Interviewer: Let's start with the target, an XRE family transcriptional regulator, or perhaps one domain of it. Proteins of this family typically bind DNA through a helix-turn-helix. Its sequence is: MNCYDEIFNTIKKLIENKEISSYQINKYTGISYGNINAMRRGERRIENLSLKNAKILYEYAKKVL
The starting binder is an antibody Fv, VH paired with VL: VH: QVQLVQSGAEVKKPGSSVKVSCKASGGTFSISTISWVRQAPGQGLEWMGWIVFFGGNKNYAQKFQGRVIITADESSNTAYMELNSLKSEDTAVYYCAKDLSLRTGGYILYFAGVFDIWGQGTMVTVSS VL: DIVLTQTPLSLPVSLGDQASISCRSSQSMLEDFDFNSLHWYLQKPGQSPKLLIYKVSNRFSGVPDRFSGSGSGTDFTLKISRVEAEDLGVYFCSQLSPKFRTTFGAGTKLELK

A model of the two together, with the target as the first chain:
């Protein structure tokens, strides 16, 4: 599994987790509640995250998952 | 168990600044949020702001915006609160506190704004 | 910002009494989110505050079951079924706003008659 797939799948696990609220993710990452919820509803694609946001979401997911 | 140990008491003159430290130790984790809460003598609790060690995201109470600087050093697990342009009404005990975290189902849940562990407090006296 | 109003400000009791402390919020608890939910702390003289109850009714680890919290909307209550000497001190309620800003109530002093 390459580095891209590792990052993508880890962020996907975070987004799909029903116990970790979008507000928790917002507080700890700074990424807007609206963007997180849009990804959870399938209205925004994880692939379209900026490099900065993908990095911080990945690092956060590694700490809480 | 996580413990928060704060720097010692300070006596300051009006117009000066103070920087209080808060070191987290004894924990195995991970993402920590430190909030700063002060208490003037005989008064209630007043929230000042918070910082997340991971990534440095922060928020300040409106009252302190422009006067307070909260920082963190993830490598030393230490948060700092600097209050500038001190006035006599800034005389207070300054506490740091962390958000509650619970491990469940193989992941960690954080309860924002729920303070389970508090530092011992740092008395800051501002007198002319 | 949220305003929390605690009543009473002073509550004289005898040991063994039931005590009830109210906290009223200027903003209703958000049912779909964790925001504006209500938390309770006890501060004994010369000590840091200690968490008692979070999210209205959840007792923190080590808190005796004589403490219970209830409420919804804007009105919240902390009850102590049988006051013990170790329960004396100042009780604070708190809430977290959707902007992640915390507000504390002014406190209720639980003291002996």
């Amino acid at each position: 599994m390459n580095c891209y797939d590792e990052i993508f799948n880890t962020i996907k696990k975070l987004i799909e987790n029903k116990e970790i609220s979008s507000y928790q993710i917002n507080k700890y990452t700074g990424i807007s509640y609206g963007n997180i919820n849009a990804m959870r509803r399938g209205e925004r694609r994880i692939e379209n995250l900026s490099l900065k946001n993908a990095k911080i979401l990945y690092e956060y997911a590694k700490k809480v998952l | 168990q996580v413990q928060l140990v704060q720097s010692g008491a300070e006596v300051k003159k009006p117009g000066s600044s103070v920087k209080v430290s808060c070191k987290a130790s004894g924990g195995t984790f991970s993402i920590s949020t430190i909030s700063w809460v002060r208490q003037a003598p005989g008064q209630g609790l007043e929230w000042m702001g918070w910082i997340v060690f991971f990534g440095g995201n922060k928020n300040y109470a409106q009252k302190f915006q422009g006067r307070v600087i909260i920082t963190a050093d993830e490598s030393s697990n230490t948060a700092y609160m600097e209050l500038n342009s001190l006035k006599s009404e800034d005389t207070a005990v300054y506490y740091c506190a962390k958000d509650l975290s619970l491990r469940t189902g193989g992941y960690i849940l954080y309860f924002a704004g729920v303070f389970d562990i508090w530092g011992q407090g740092t008395m800051v006296t501002v007198s002319s | 910002d949220i305003v929390l109003t605690q009543t009473p400000l002073s509550l004289p009791v005898s040991l063994g009494d039931q005590a009830s402390i109210s906290c009223r919020s200027s903003q209703s608890m958000l049912e779909d989110f964790d925001f504006n939910s209500l938390h309770w702390y006890l501060q004994k003289p010369g000590q840091s505050p200690k968490l008692l109850i979070y999210k209205v009714s959840n007792r923190f680890s080590g808190v005796p079951d004589r403490f219970s919290g209830s409420g919804s909307g804007t009105d919240f209550t902390l009850k102590i079924s049988r006051v013990e000497a170790e329960d004396l001190g100042v009780y604070f309620c708190s809430q977290l706003s959707p902007k992640f800003r915390t507000t504390f109530g002014a406190g209720t002093k639980l003291e002996l008659k």
How does it sit?

Designer: Mostly on VH, with residues numbered straight along each chain. In CDR-H1 and CDR-H2, VH Ile31 lies against the target's Tyr28 and Lys63, while VH Phe54 covers Ile56, Glu59, Tyr60 and Lys63. VH Asp99, in CDR-H3, pairs its charge with the target's Lys27. Further along that loop, Tyr107 and Leu109 cover Glu19 and Ile20, Ile108 bonds backbone to backbone with Val64, and Tyr110 reaches Gln24, Tyr28 and Val64. VL adds three phenylalanines, 33, 35 and 100, around the target's Tyr23. Every structure and every verdict we discuss is computed; nobody has measured binding.

Interviewer: Take D99N + Y110R, both in CDR-H3 of VH. Is this mutant a worse binder than the starting design?

Designer: Yes, it is predicted to bind much worse, so the starting design remains the current lead. Asp99 had a salt bridge to the target's Lys27 and a hydrogen bond to Tyr28. Tyr110 touched Gln24, Tyr28 and Val64, and its backbone bonded to Gln24. The mutant isn't placed confidently on the target, so its new contacts can't be read. One plausible reason is charge: the pair removes a negative group and adds a positive one near a lysine. The two mutations can't be separated.

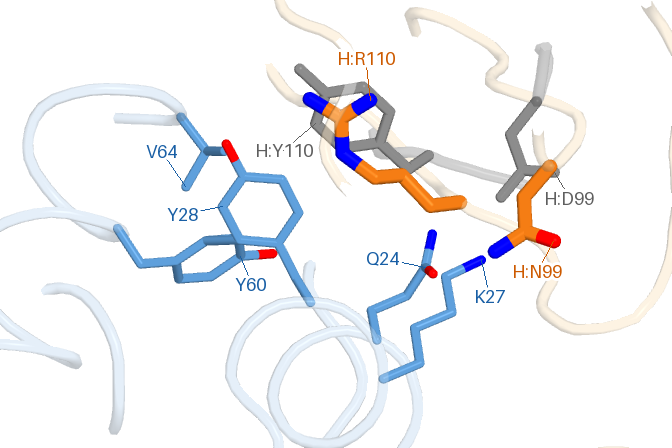
VH D99N + Y110R near the target's Gln24, Lys27, Tyr28, Tyr60 and Val64, with old side chains gray, new ones orange and target residues blue. Dashes in these pictures mark polar contacts in a single prediction; the text counts only contacts that most of the models share.

Interviewer: Suppose I108L in CDR-H3 of VH and K99N in CDR-L3 of VL were present. Would the design become a poorer binder?

Designer: No, a better one by prediction, and the mutant becomes the current lead. Leu108 keeps the backbone pairing with the target's Val64 and also rests its side chain there. VL position 99 has no steady contact before or after. Nearby, VH Leu109 loses its touch on Glu19. The added hydrophobic contact at Val64 may help, but the mutations came together.

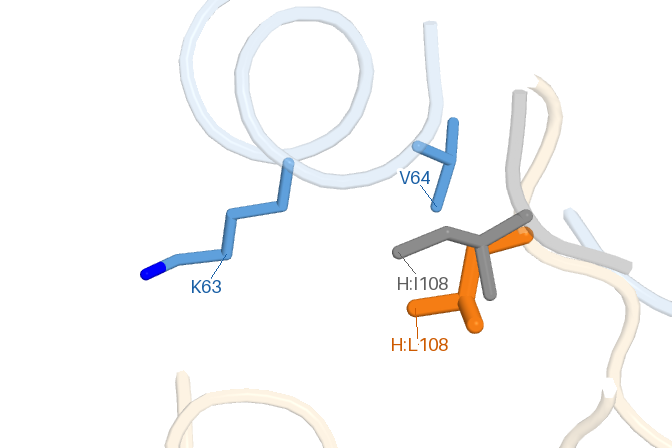
VH I108L beside the target's Lys63 and Val64.

Interviewer: Next, Y107V in CDR-H3 of VH with F33D in CDR-L1 of VL. Favourable or unfavourable?

Designer: Neither; the pair looks neutral in the predictions, and the lead stays. In that lead, Tyr107 hydrogen-bonds to the target's Asn17 and lies against Asn17, Glu19 and Leu65. Val107 touches only Ile20. On VL, Phe33 rests on Tyr23, and Asp33 has no steady contact. That's a visible loss on both chains, and the contacts don't explain why the ranking holds.

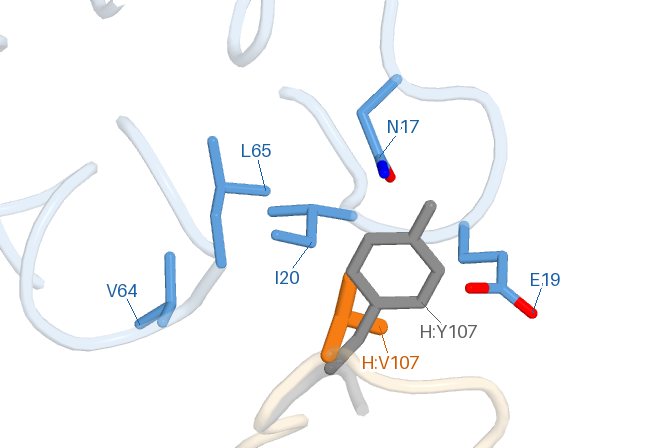
VH Y107V near the target's Asn17, Glu19, Ile20, Val64 and Leu65.

Interviewer: I need something at least as good as the current lead. Does T33Q + Y107R in VH, from CDR-H1 and CDR-H3, plus D32A in CDR-L1 of VL, clear that bar?

Designer: No, it is predicted to fall far short, and the lead is unchanged. Thr33 only grazes the target's Lys27 and Tyr28, and VL Asp32 only grazes Tyr23. Tyr107 is the busiest of the three, with its hydrogen bond to Asn17 and its contacts on Glu19 and Leu65. The mutant has no trustworthy placement, so nothing shows which mutation does the damage.

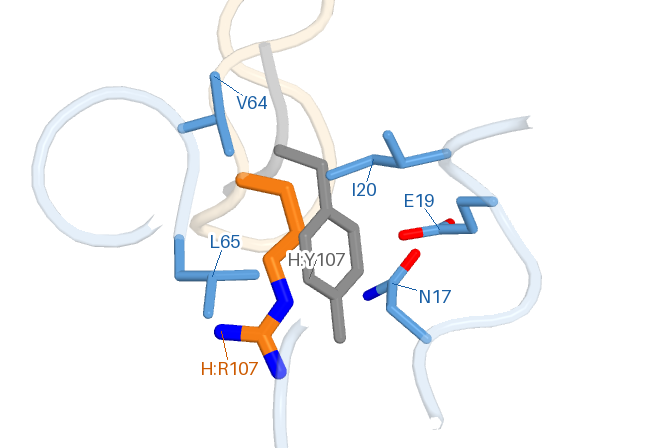
VH Y107R near the target's Asn17, Glu19, Ile20, Val64 and Leu65.

Interviewer: Now I31W + T33Q, both in CDR-H1 of VH. Is that a stronger or a weaker candidate?

Designer: Weaker, the predictions say, so the lead stays. Yet the contacts grow. Ile31 has no steady partner in the current lead, whereas Trp31 spreads over the target's Tyr28, Thr29, Glu59, Tyr60 and Lys63. Gln33 gains a hydrogen bond to Lys27, and Leu108 reaches Lys63. The cost appears elsewhere: Phe54 lets go of Tyr60, and Tyr110 loses its backbone bond to Gln24. Perhaps the bulky tryptophan disturbs its neighbours, though T33Q may share the blame.

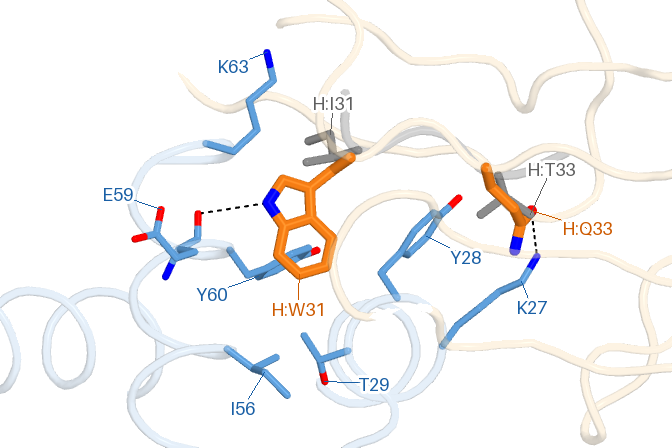
VH I31W + T33Q near the target's Lys27, Tyr28, Thr29, Ile56, Glu59, Tyr60 and Lys63.

Interviewer: Then L108I + Y110D, both in CDR-H3 of VH. Is binding impaired?

Designer: Not at all; it's predicted to be enhanced, and both mutations carry forward into a new lead. Asp110 keeps Tyr110's contacts with Gln24 and Tyr28, and adds a salt bridge to the target's Lys27 and a hydrogen bond to Tyr28. Ile108 still pairs with Val64 and gains a backbone bond to Gln24. VH Ser30 and Ile31 pick up contacts too, while Asp99 loses its hydrogen bond to Tyr28 and Ala112 its contact with Lys27. The likely gain is the negative charge facing a lysine, but L108I isn't ruled out.

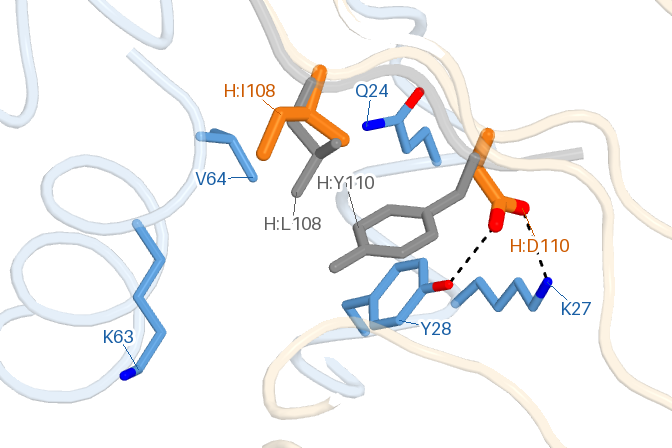
VH L108I + Y110D near the target's Gln24, Lys27, Tyr28, Lys63 and Val64.

Interviewer: Consider G105R in CDR-H3 of VH with F33D in CDR-L1 of VL. Is this mutant a worse binder than the current lead?

Designer: No, it is predicted to bind about the same, and the lead stays put. Gly105 touches nothing steadily, while Arg105 forms a salt bridge with the target's Glu19. VL position 33 has no steady contact in this lead, either as Phe or as Asp. The charges match well at Glu19, yet the new bridge brings no visible gain here.

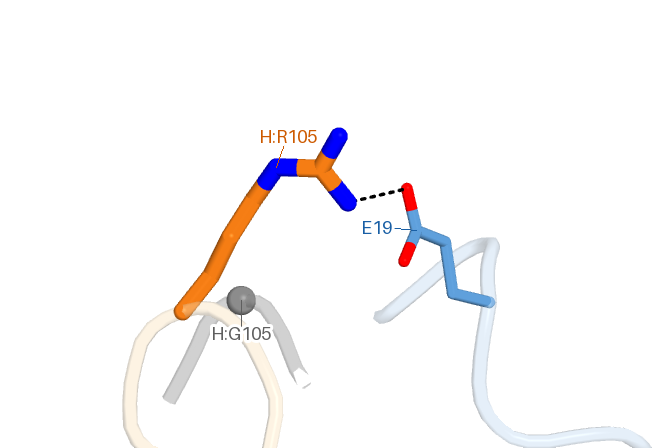
VH G105R beside the target's Glu19.

Interviewer: Suppose S32Y in CDR-H1 and L109Y in CDR-H3, both on VH, were present. Would the design become a poorer binder?

Designer: Yes, a poorer one by prediction, so neither is kept. Residue 32 brushes the target's Tyr28 as Ser or as Tyr. Position 109 changes more: Leu109 sits against Glu19 and Ile20, while Tyr109 merely skims Glu19 and Gln24. Ile31 also loses Val64. Giving up a greasy contact with Ile20 is a reasonable explanation, though S32Y came along with it.

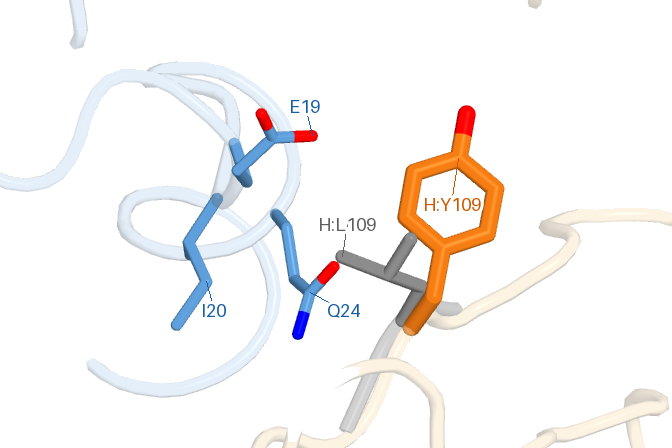
VH L109Y near the target's Glu19, Ile20 and Gln24.

Interviewer: Here's a triple: G105S in CDR-H3 of VH, with F33E in CDR-L1 and F100H in CDR-L3 of VL. Favourable or unfavourable?

Designer: Neither; it is predicted to be neutral, and the lead holds. VL Phe100 lies on the target's Tyr23 and Lys27. His100 keeps Tyr23, drops Lys27 and gains a hydrogen bond to Asn26. The other two positions have no steady contact before or after. Around them, VH Ala112 and VL Leu96 now reach Tyr23, and VH Ile31 trades its backbone bond to Tyr28 for side-chain contact there. Gains and losses seem to balance.

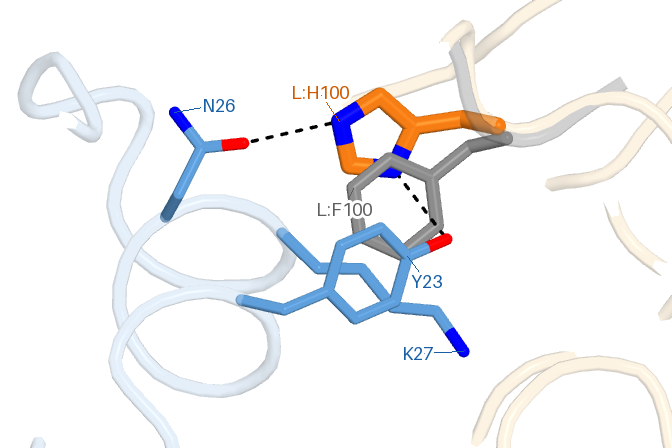
VL F100H near the target's Tyr23, Asn26 and Lys27.

Interviewer: What about G55R in CDR-H2 with G105R in CDR-H3, both on VH? Does that mutant at least equal the current lead?

Designer: Yes, and it is predicted to surpass it, so both arginines carry forward. Neither glycine had a steady contact. Arg55 now forms a salt bridge with the target's Glu59 and rests on Ile56, despite sitting close to the target's Lys55, a like charge. Arg105 pairs with Glu19, and VL Asp32 gains contact with Tyr23. Positive side chains facing glutamates probably help. G105R looked neutral beside F33D, which hints that G55R matters more, but doesn't prove it.

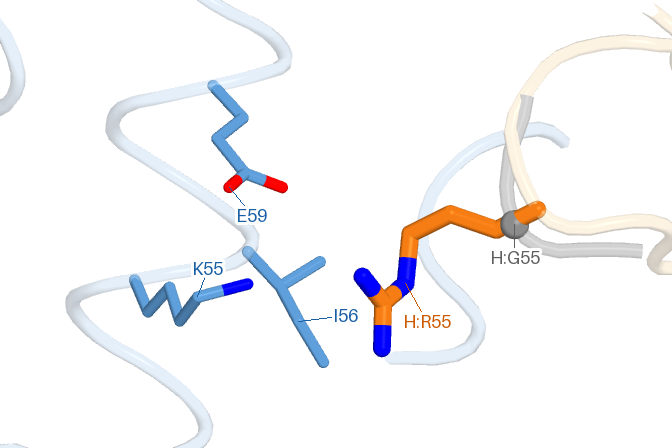
VH G55R near the target's Lys55, Ile56 and Glu59.

Interviewer: Staying in CDR-H2 of VH, take F54L + R55I. Is that a stronger or a weaker candidate?

Designer: Much weaker, by prediction, and the lead is unchanged. Phe54 spans the target's Tyr28, Glu59, Tyr60 and Lys63, while Leu54 covers only Glu59 and Tyr60. Ile55 touches Thr29 and Ile56 but can't replace Arg55's salt bridge to Glu59. Thr33 also loses its hydrogen bonds to Lys27 and Tyr28. New hydrogen bonds from Asp99 and Asp110 don't make up for this. Lost aromatic surface and lost charge pairing both fit, and the mutant doesn't separate them.

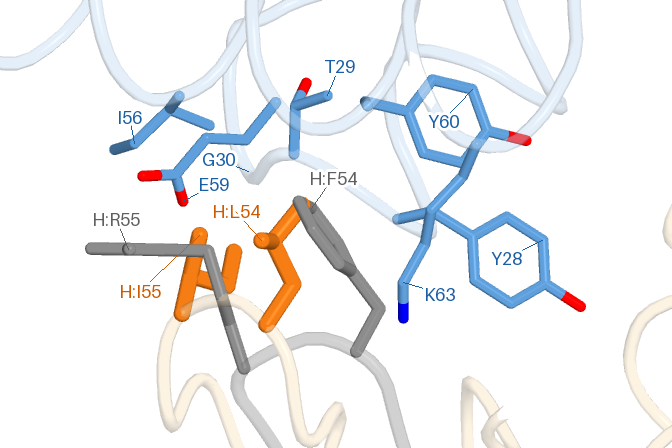
VH F54L + R55I near the target's Tyr28, Thr29, Gly30, Ile56, Glu59, Tyr60 and Lys63.

Interviewer: Now I31F in CDR-H1 of VH with D32I in CDR-L1 of VL. Is binding impaired?

Designer: Yes, badly impaired in the predictions, so the lead stays. Ile31 nestles against the target's Tyr60, Lys63 and Val64. Phe31 keeps only Lys63 and gains a backbone bond to Tyr28. On VL, Asp32 touches Tyr23 and Ile32 doesn't. The larger ring may fit this spot poorly, but the VL change could contribute as well.

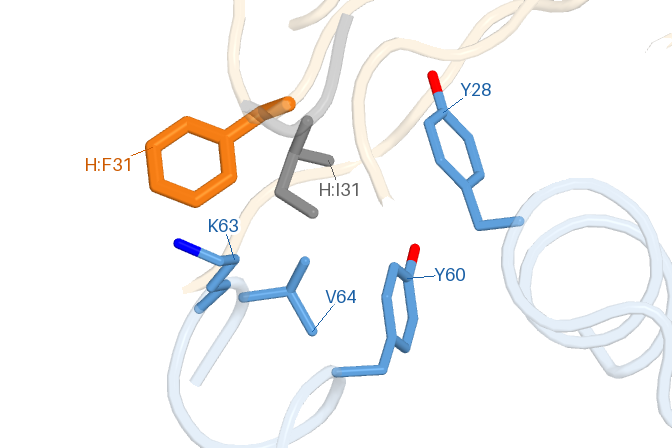
VH I31F near the target's Tyr28, Tyr60, Lys63 and Val64.

Interviewer: Try V52L in CDR-H2 of VH and F35Y in CDR-L1 of VL. Is this mutant a worse binder than the current lead?

Designer: Yes, much worse by prediction, and neither is kept. The direct contacts don't say why: residue 52 still meets the target's Lys27 and Tyr28, and VL residue 35 still meets Tyr23. The losses are elsewhere on VH, where Ile31 leaves Val64, Asn57 drops its hydrogen bond to the backbone of Lys27, and Arg105 loses Glu19. Leucine's different shape might shift the loops, but that's a guess.

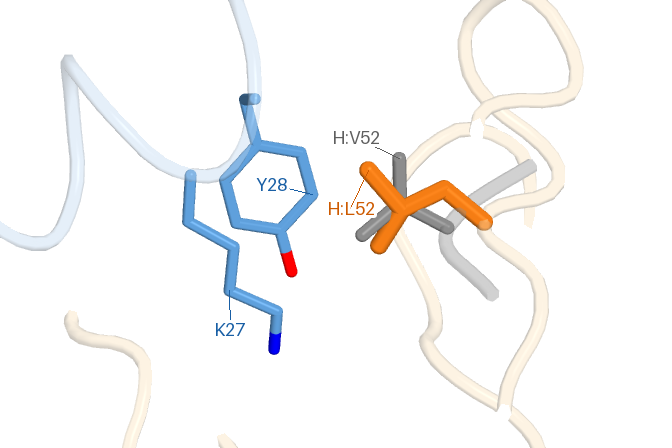
VH V52L near the target's Lys27 and Tyr28.

Interviewer: Suppose I31V in CDR-H1 and Y107V in CDR-H3, both on VH, were present. Would the design become a poorer binder?

Designer: No, a better one by prediction, and both valines join the lead. Val31 keeps Ile31's contacts with the target's Tyr60, Lys63 and Val64, and adds a backbone bond to Tyr28. Val107 keeps Ile20 and Leu65, swapping Asn17 for Glu19. Small hydrophobic side chains seem to suit both spots, though the predictions don't show which valine counts more.

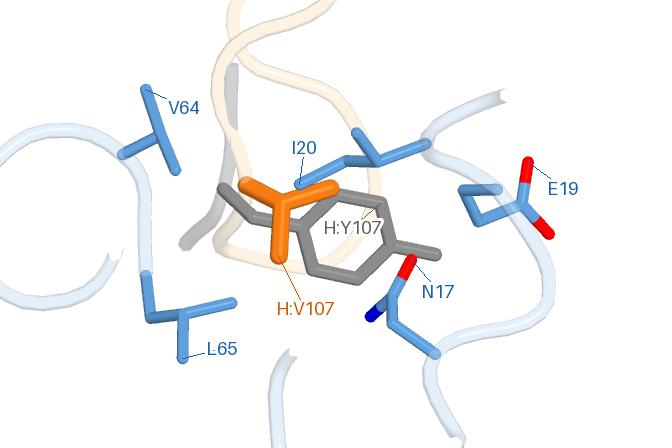
VH Y107V near the target's Asn17, Glu19, Ile20, Val64 and Leu65.

Interviewer: Next, V31I in CDR-H1 with R55N in CDR-H2, again on VH. Favourable or unfavourable?

Designer: Unfavourable, and strongly so in the predictions; the lead keeps Val31 and Arg55. Ile31 ends up with no steady contact here. Asn55 bonds to the backbone of the target's Tyr28 but gives up Ile56 and the salt bridge to Glu59. Thr33 loses its hydrogen bonds to Lys27 and Tyr28 as well. An earlier lead carried Ile31 comfortably, so the missing positive charge at 55 is the likelier culprit, without being isolated.

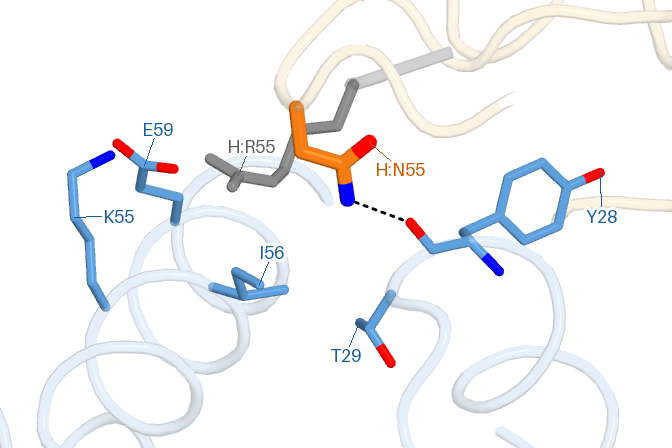
VH R55N near the target's Tyr28, Thr29, Lys55, Ile56 and Glu59.

Interviewer: Turning to VL alone, does S37F in CDR-L1 plus L96A in CDR-L3 hold the level of the current lead?

Designer: Yes, it is predicted to match it, though the lead isn't replaced. Neither position has a steady contact with the target, before or after. Adding an aromatic ring at one and trimming the other therefore changes nothing visible at the interface, which fits the flat result.

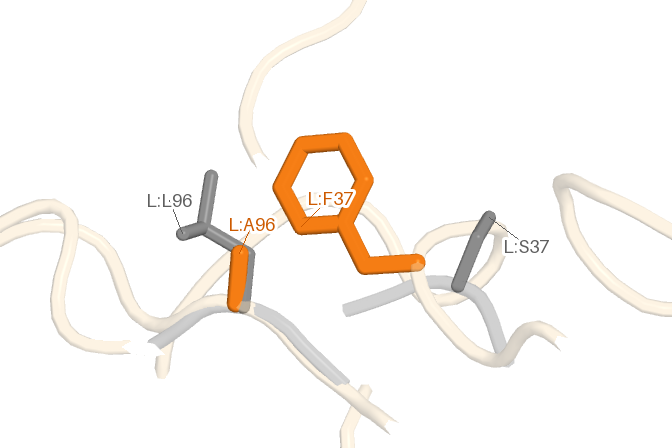
VL S37F + L96A, with no target residue close enough to be drawn.

Interviewer: And V52T in CDR-H2 with G106D in CDR-H3 of VH, plus S97F in CDR-L3 of VL. Stronger or weaker?

Designer: Stronger, the predictions suggest, and all three are carried forward. Thr52 keeps the target's Tyr28 but drops Lys27. Asp106 replaces a glycine that grazed Val64 and Leu65, and it sits near Glu19, a like charge. VL position 97 has no steady contact either way. The visible gains come from unmutated neighbours: VH Arg103 hydrogen-bonds to the backbone of Val64 and Leu65, and Thr104 to Glu19, while Arg105 loses its salt bridge there. Those new bonds may outweigh the losses, but no single mutation earns the credit.

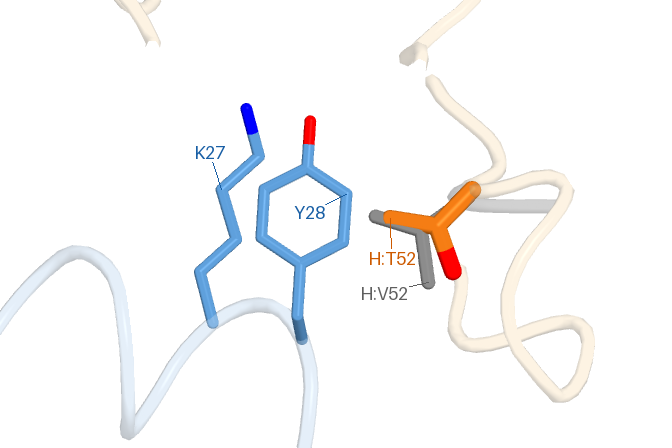
VH V52T near the target's Lys27 and Tyr28.

Interviewer: So which design comes out on top?

Designer: That last mutant is the overall best, predicted to bind far better than the starting design. Its sequence is: VH: QVQLVQSGAEVKKPGSSVKVSCKASGGTFSVSTISWVRQAPGQGLEWMGWITFFRGNKNYAQKFQGRVIITADESSNTAYMELNSLKSEDTAVYYCAKDLSLRTRDVILDFAGVFDIWGQGTMVTVSS VL: DIVLTQTPLSLPVSLGDQASISCRSSQSMLEDFDFNSLHWYLQKPGQSPKLLIYKVSNRFSGVPDRFSGSGSGTDFTLKISRVEAEDLGVYFCSQLFPNFRTTFGAGTKLELK

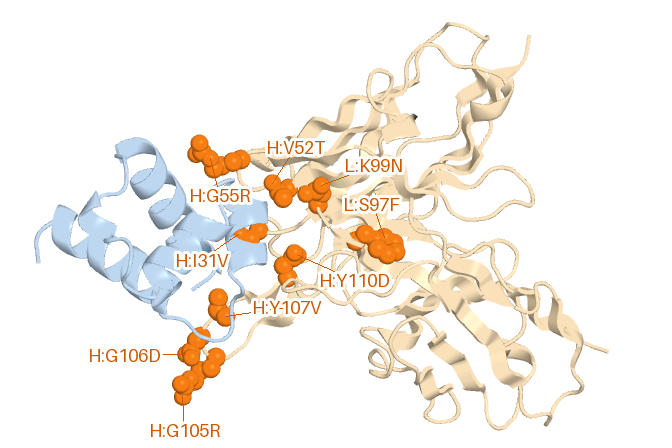
The whole final complex, with the target pale blue, the binder pale orange and the side chains that differ from the start shown as orange spheres.

Interviewer: What does this target want from a binder?

Designer: The predictions favour a VH-led interface with charges matched to the target's. Near Lys27 they favour acids, Asp99 and Asp110 on VH; the mutant that removed one and put arginine at the other position did much worse. Opposite Glu59 they favour Arg55, since both mutants that lost it fell far, each with a partner mutation. An arginine at 105 can reach Glu19, but looks optional.

Hydrophobic positions need the right size. VH 31 seems to want a small branched side chain, ideally valine; the Trp and Phe mutants both ranked lower. Phe54 is worth keeping for its broad aromatic contact, and Leu109 for Ile20. Position 107 accepts valine, while the mutant with arginine there failed. Position 108 works as Ile or Leu against Val64. At 52, threonine came with a gain and leucine with a large loss, and at 33 both glutamine mutants fell, so threonine is the safer choice at each. All of these came in combinations, so they're leanings rather than proofs.

On VL, Phe33 and Phe100 meet Tyr23 in the final model, yet mutants changing them held level, so they look forgiving. Asp32 and Phe35 deserve more caution, because changes there appeared only in mutants that fell far. Above all, avoid positive charge beside Lys27, avoid bulky rings at VH 31, and don't assume that more contacts mean a better binder.